# A nanobody against a helical face of a Roseburia PadR protein

A tyrosine stands out from one helix of the target, the Transcription regulator PadR N-terminal domain-containing protein from unclassified Roseburia. Leucines and a phenylalanine lie nearby, with charged residues around them.

Target sequence, possibly one domain of the protein: MSNQDTFKKGSVELLVLALLQESNLYGYQISQLVKERSGNILTIPEGSMYPTLYRLEDKGYISGEKRKIGKRLTRVYYHLEPAGKDYLKELLDSFYTVNKAIERVLNYDAAEQCKNAEGDSNE

Starting nanobody: QVQLQESGGGLVQAGGSLRLSCTTSGLTSGIKAYSWFRQAPGEEREFVGAIITIAGYTDYADSVKGRFTISRDNAKNTFYLQMNSLKTEDTAVYYCAAGRSIFIGRESDYDYWGQGTQVTVSS

Co-folded model of the target and the binder:
Amino acid sequence: MSNQDTFKKGSVELLVLALLQESNLYGYQISQLVKERSGNILTIPEGSMYPTLYRLEDKGYISGEKRKIGKRLTRVYYHLEPAGKDYLKELLDSFYTVNKAIERVLNYDAAEQCKNAEGDSNE
Amino acid sequence: QVQLQESGGGLVQAGGSLRLSCTTSGLTSGIKAYSWFRQAPGEEREFVGAIITIAGYTDYADSVKGRFTISRDNAKNTFYLQMNSLKTEDTAVYYCAAGRSIFIGRESDYDYWGQGTQVTVSS
């Protein structure tokens, strides 16, 4: 529970950067893709999304480019910078490390079940 | 739906290098991870390393870190295992694998398997 905010923050950055690896996107598109691809389980409101984008841009991980959409609308499309791709690799490494650790905790008894099955054959 | 074929195995002296290739065919759009496993005689098949499509993130078994490198060439539908500083302990049948999951360390993470190629490291 104490790390839920950190886990959520790292997960949002991971998802944003992974999507920007695929294509250049503006904030609403990112929010919609996360929602749609997660089967509507994950929702990142724009109030959370834009501070995350600004922070990633400030650190040099992404860059925004204004584009005109029609005659009256301008949107900021973001793209992933090389430093952002490196940070994405760090986030992936952390994700795998934590998940391997959790699996080791949760799967401890599975090895004893396999040993019990082998032991039955001796009797 | 996805077929994998290894090539490049053979006999090599300890300290030498060898590059394995795995050519993929079929519908690969859903593949998230590409991996190498190996199996020495009388042993269980073990994870060697993987590359995922997100950022080209790689991870390796401790026994091969710093000596083996996985890379992917999307234009050729091929991924590689570059093996340097080979040891007799690296002697095994090497299998390539592909999976639709981003989890990478276990056989059960992979949906498609090659037939295997023998690597023999002589002293």

Numbering is sequential along each chain and follows no antibody scheme. The target tyrosine is Tyr96, and both CDR2 and CDR3 of the starting binder touch it. Every structure here is predicted, and every binding outcome is scored from those models rather than measured. Each candidate is compared with the parent sequence, meaning the best design so far.

## CDR2 and CDR3 along the helix

The first candidate makes Ala55Ser and Tyr57Gln in CDR2, and predicted affinity falls sharply. In the parent sequence, Ala55 nestles against target Lys85, Leu88 and Lys89, with a backbone hydrogen bond to Gln21. Binder Tyr57 lies across target Lys89, Leu92, Asp93 and Tyr96 and hydrogen-bonds to Asp93. The candidate cannot be placed reliably, perhaps because its polar side chains cover this surface poorly.

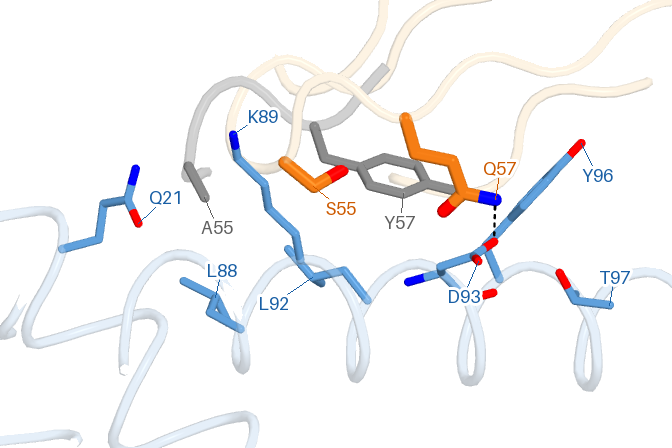
Tyr57Gln and Ala55Ser, with old side chains in gray, new ones in orange, and target residues including Gln21, Leu92 and Tyr96 in blue. The close-ups each come from a single predicted structure, whose polar contacts are dashed; the text follows the consensus of the predictions, so the two can differ.

Gly30Ser in CDR1, Ile52Pro in CDR2, and Gly105Ser and Arg106Ser in CDR3 together are far inferior by the score. No dependable complex emerges. Neither glycine has a stable target contact, but Ile52 rests on target Leu92 and Tyr96, and Arg106 pairs with target Glu103. Proline may distort CDR2, and serine cannot supply the charge for that salt bridge.

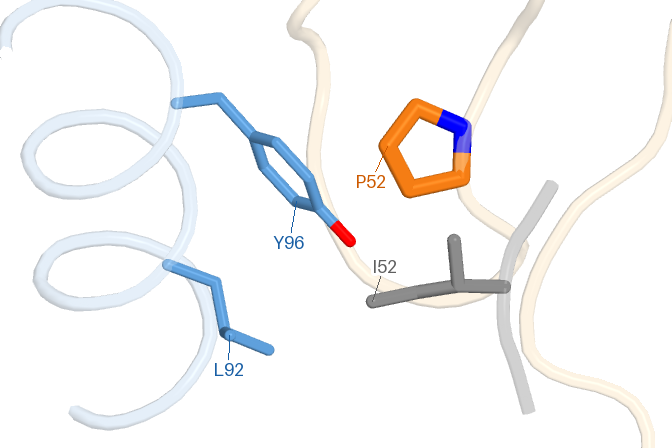
Ile52Pro beside target Leu92 and Tyr96.

With Tyr57Trp in CDR2 and Ile104Tyr in CDR3, predicted affinity increases. Trp57 covers the same target residues as the tyrosine, though this model lacks the hydrogen bond to Asp93. Binder Tyr104 stays against target Tyr96 and adds a hydrogen bond to target Lys100. The broader ring, the new bond or both could be responsible. Both substitutions enter the parent sequence.

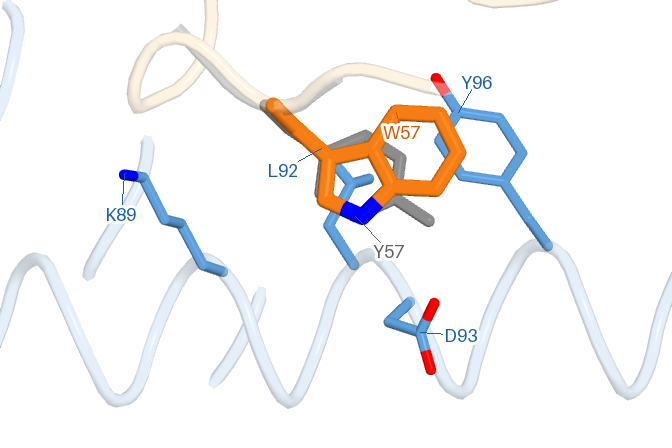
Tyr57Trp with target Lys89, Leu92, Asp93 and Tyr96.

## CDR3 at the target's aromatic pair

Ile102Met alone makes the nanobody much less likely to bind, by the model. Ile102 touches target Phe95 and forms a backbone hydrogen bond to target Tyr96. Methionine retains both and also leans on Tyr96, so the contacts do not explain the loss. Its flexible chain may fit less snugly than isoleucine.

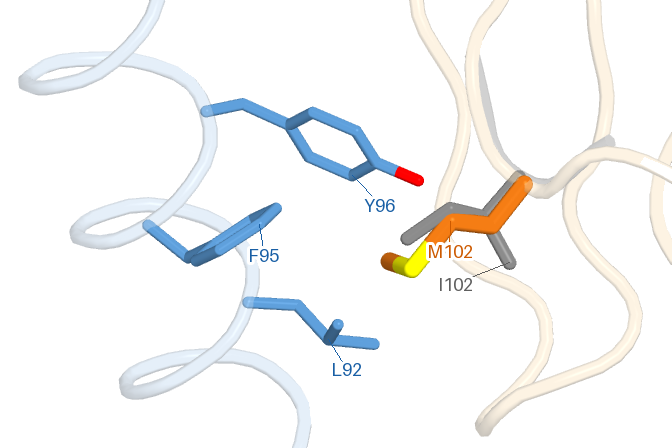
Ile102Met near target Leu92, Phe95 and Tyr96.

Next door, Phe103Trp leaves predicted affinity essentially unchanged. Binder Phe103 sits against target Phe95 and Tyr96, and tryptophan extends that reach to Asn99. The extra ring surface apparently adds little, and the parent sequence keeps phenylalanine.

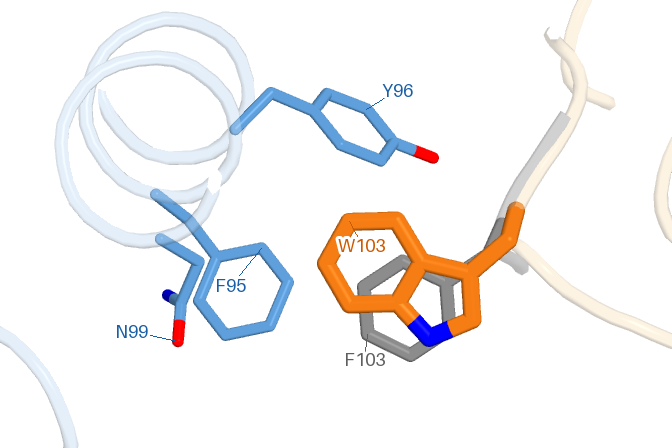
Phe103Trp with target Phe95, Tyr96 and Asn99.

## Packing and polar contacts across both loops

Predicted affinity decreases steeply when Ile54Tyr, Gly56Trp and Trp57Ile in CDR2 join Arg106Val in CDR3. The modelled binder adopts a different pose. Position 54 leaves target Leu88 and Leu92 and hydrogen-bonds to Glu22 and Arg37, while position 57 moves to target Gln29 and Leu33. Position 106 trades its salt bridge for contact with target Lys68, and binder Trp56 finds no stable partner. The rearranged bulk of CDR2 may no longer match the original site.

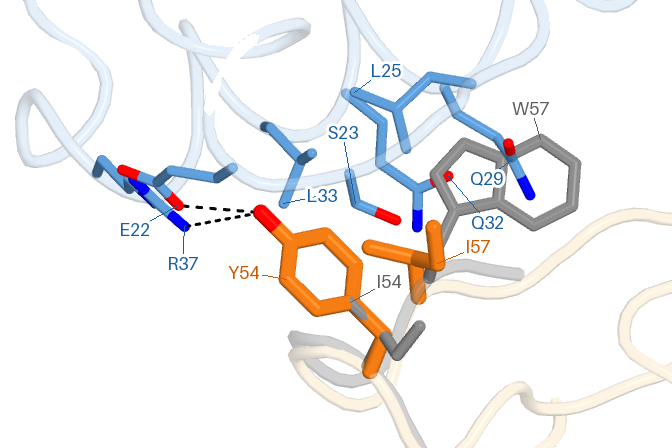
Ile54Tyr and Trp57Ile, with the old binder laid onto the new pose near target Glu22, Gln29, Leu33 and Arg37.

Thr53Met in CDR2, combined with Ile102Phe, Tyr104Gly and Arg106Ser in CDR3, is greatly inferior by the score. Its placement is uncertain, so only the old contacts offer clues. Thr53 makes a backbone hydrogen bond to target Gln21, and the CDR3 residues engage target Phe95, Tyr96, Lys100 and Glu103. Removing the Tyr104 ring is one plausible cost among several.

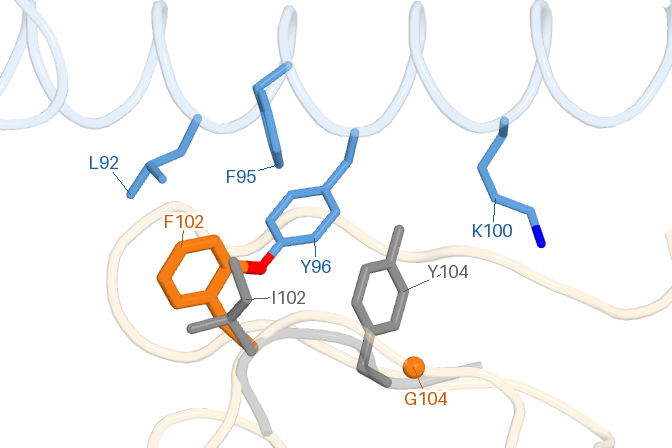
Ile102Phe and Tyr104Gly with target Leu92, Phe95, Tyr96 and Lys100.

The single CDR2 substitution Asp59Trp brings a large fall in predicted affinity. Asp59 forms a salt bridge with target Lys100, and with tryptophan there the model finds no convincing arrangement. Lost charge pairing, added bulk or both may be the cause.

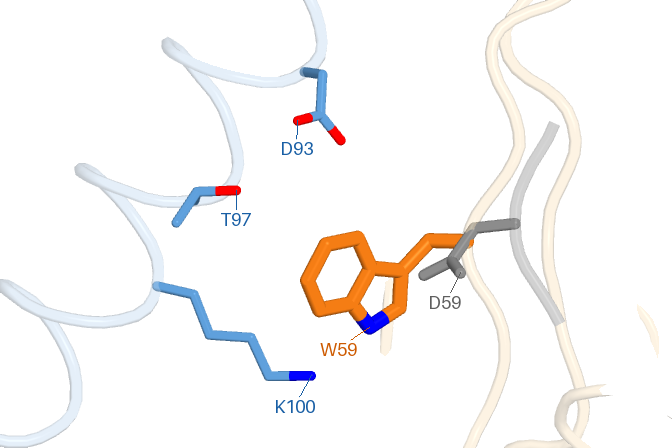
Asp59Trp near target Asp93, Thr97 and Lys100.

A candidate carrying Ala55Glu and Trp57Arg in CDR2, plus Ile102Trp and Phe103Glu in CDR3, is far less likely to bind, by the model. It has no trustworthy pose. Charged groups replace side chains that cover target Leu88, Leu92, Phe95 and Tyr96, and burying charge there is probably costly. Tryptophan may also crowd binder position 102.

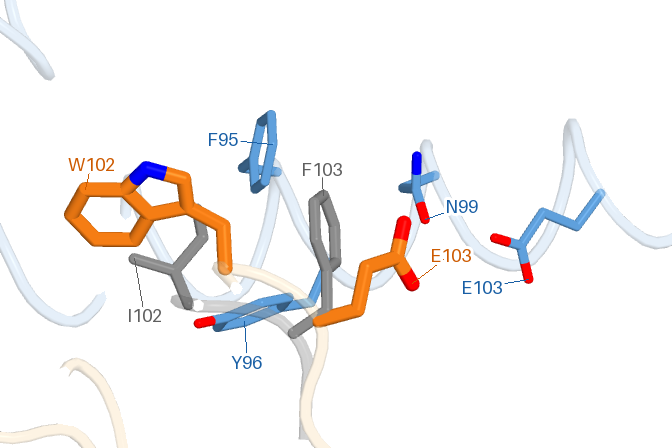
Ile102Trp and Phe103Glu, with the variant laid onto the earlier design's pose beside target Phe95, Tyr96, Asn99 and Glu103.

Asp59Ser in CDR2 comes with Ile102Val, Phe103Tyr and Tyr104Met in CDR3, and predicted affinity decreases greatly. The complex is not confidently modelled. Asp59 and Tyr104 are both polar partners of target Lys100, so replacing them together may matter, although altered packing near target Phe95 could contribute.

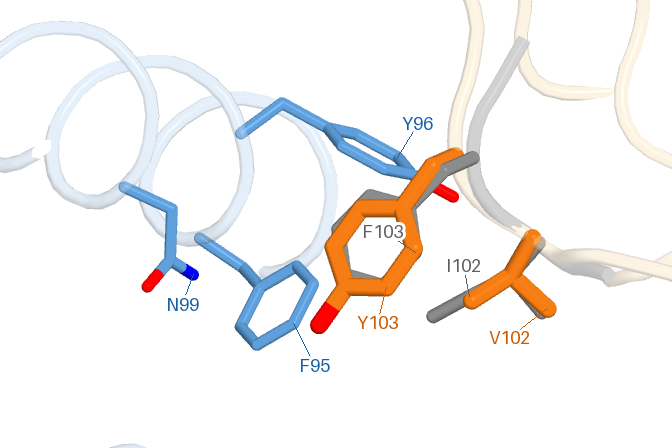
Phe103Tyr and Ile102Val beside target Phe95, Tyr96 and Asn99.

## CDR2 near the target's Gln21 and Lys85

The set Thr53Gln, Ile54Val and Gly56Arg in CDR2 with Tyr104Trp in CDR3 is far inferior by the score. Again the binder has no reliable placement. Valine shortens the side chain that meets target Leu88 and Leu92, and tryptophan lacks the hydroxyl that Tyr104 can offer target Lys100. Arginine brings positive charge near target Lys85 and Lys89, where repulsion is plausible.

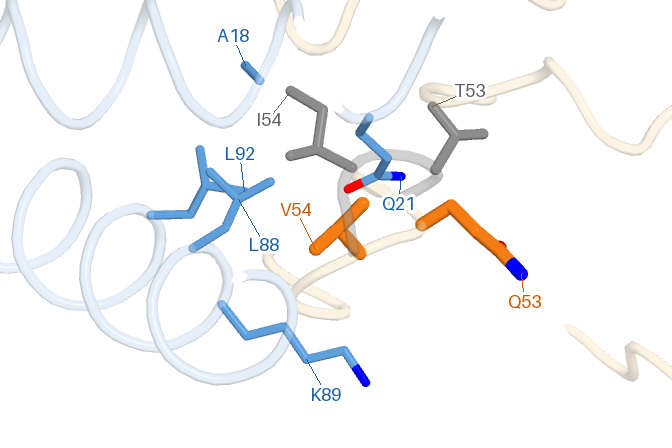
Ile54Val and Thr53Gln with target Ala18, Gln21, Leu88 and Leu92.

Gly56Asp is tried alone, and predicted affinity rises. The glycine only grazes target Lys89, whereas aspartate forms a salt bridge with target Lys85. The gain most likely comes from placing a complementary charge at a position that had little contact. Asp56 is carried forward.

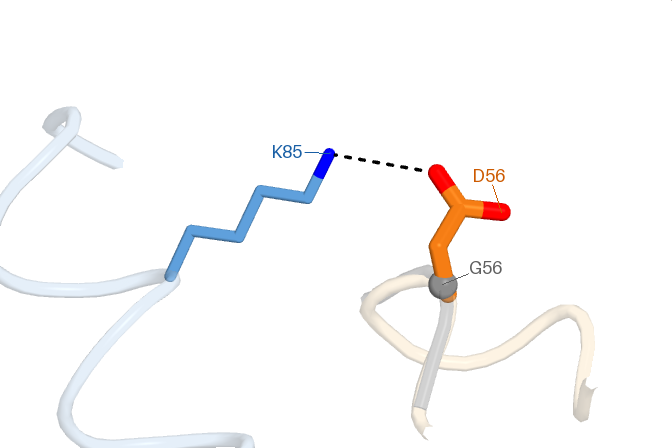
Gly56Asp beside target Lys85.

## Both loops around the target's Tyr96

Ile52Leu, Asp56Met and Asp59Gly in CDR2, with Ile102Pro in CDR3, make binding much less likely, by the model. The salt bridges to target Lys85 and Lys100 disappear. Leu52 keeps target Tyr96 but loses Leu92, and Pro102 keeps its backbone hydrogen bond but loses target Phe95.

The changes spread to unedited residues. Binder Thr53 releases target Gln21, Ile54 exchanges target Leu88 for Ala18, and Tyr104 touches target Lys100 without a hydrogen bond. The decline probably reflects several of these losses.

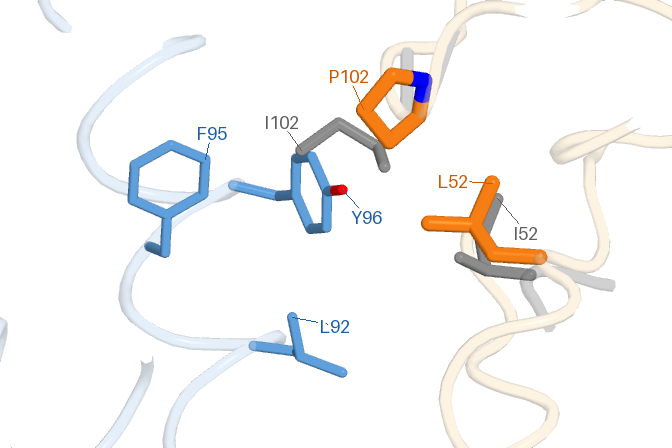
Ile102Pro and Ile52Leu with target Leu92, Phe95 and Tyr96.

Predicted affinity decreases with Ile102Leu in CDR3. Like methionine, leucine preserves the contact with target Phe95 and the backbone hydrogen bond while adding packing against Tyr96. No lost contact accounts for either result, which suggests that the exact shape of isoleucine matters here.

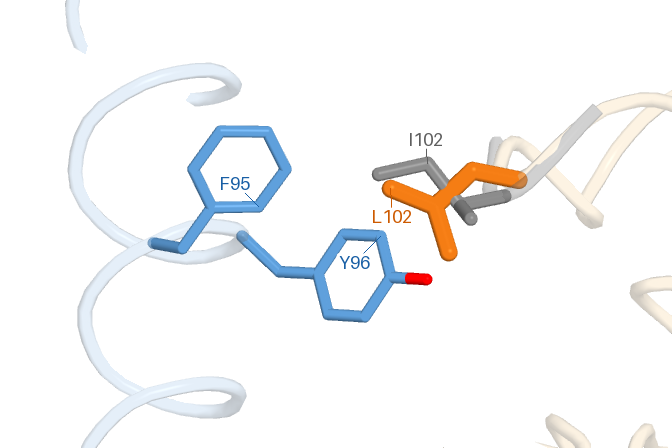
Ile102Leu next to target Phe95 and Tyr96.

Ile52Tyr in CDR2 is far inferior by the score. Isoleucine fits against target Leu92 and Tyr96, but the tyrosine candidate yields no credible pose. The space may be too tight for an aromatic ring.

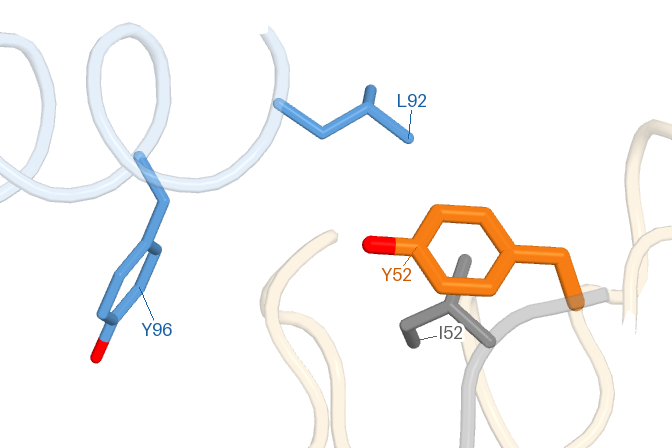
Ile52Tyr near target Leu92 and Tyr96.

When Ile52Val and Thr53Val in CDR2 accompany Phe103Arg and Gly105Asp in CDR3, predicted affinity increases. Val52 retains target Tyr96 while giving up Leu92, and Val53 preserves the backbone hydrogen bond to target Gln21. Binder Arg103 loses the contact with target Phe95 and gains no lasting replacement. Asp105 forms a salt bridge with target Lys100, where glycine had no stable contact. That bridge may outweigh the lost packing, but no candidate isolates it. All four substitutions are kept.

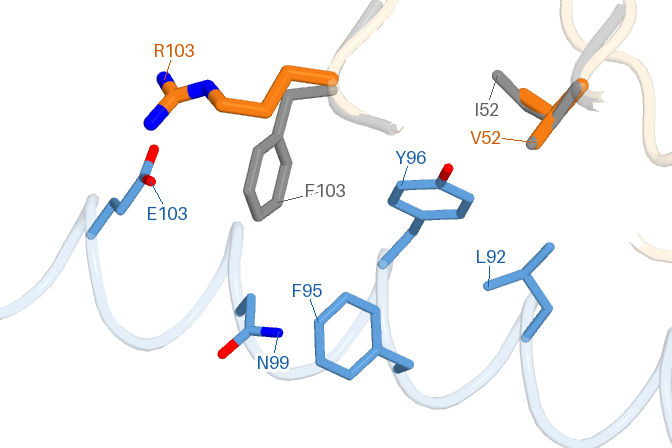
Ile52Val and Phe103Arg with target Leu92, Phe95, Tyr96, Asn99 and Glu103.

## The whole interface

This last candidate is the best overall. It is far superior to the starting nanobody by the score, and its interface is confidently predicted. It carries Ile52Val, Thr53Val, Gly56Asp, Tyr57Trp, Phe103Arg, Ile104Tyr and Gly105Asp.

Final sequence: QVQLQESGGGLVQAGGSLRLSCTTSGLTSGIKAYSWFRQAPGEEREFVGAIVVIADWTDYADSVKGRFTISRDNAKNTFYLQMNSLKTEDTAVYYCAAGRSIRYDRESDYDYWGQGTQVTVSS

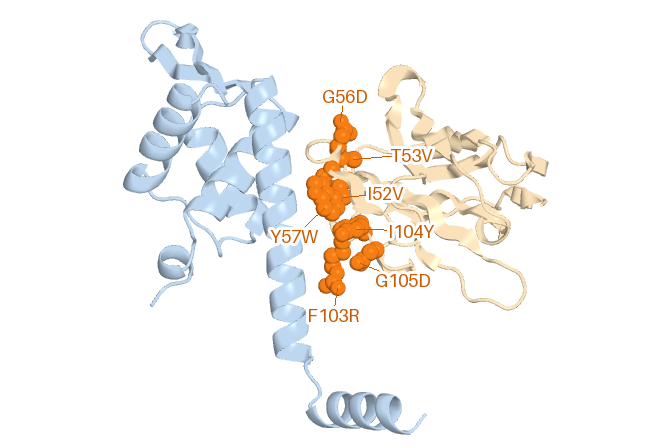
The final complex, with the target in pale blue, the binder in pale orange, and side chains that differ from the start as orange spheres.

The predictions favor a binder that surrounds target Tyr96 with aromatic and aliphatic side chains. That means tryptophan at 57, which also hydrogen-bonds to target Asp93 in the final model, tyrosine at 104, a compact valine or isoleucine at 52, and specifically isoleucine at 102 against target Phe95. Binder Ile54 and Ala55 cover the patch at target Leu88, while the backbone at 53 and 55 holds target Gln21. Binder position 103 is more permissive.

Around this core, the predictions favor acidic side chains facing the target's lysines, with Asp56 toward Lys85 and Asp105 toward Lys100. Binder Asp59 is not among the final contacts, but every candidate that replaces it fares far worse, so keeping it is the cautious choice. The models argue against large rings at 52 or 59 and against even conservative replacements at 102. Less certainly, since those substitutions come only in groups, they also disfavor polar or charged replacements for the packing side chains at 55 and 57.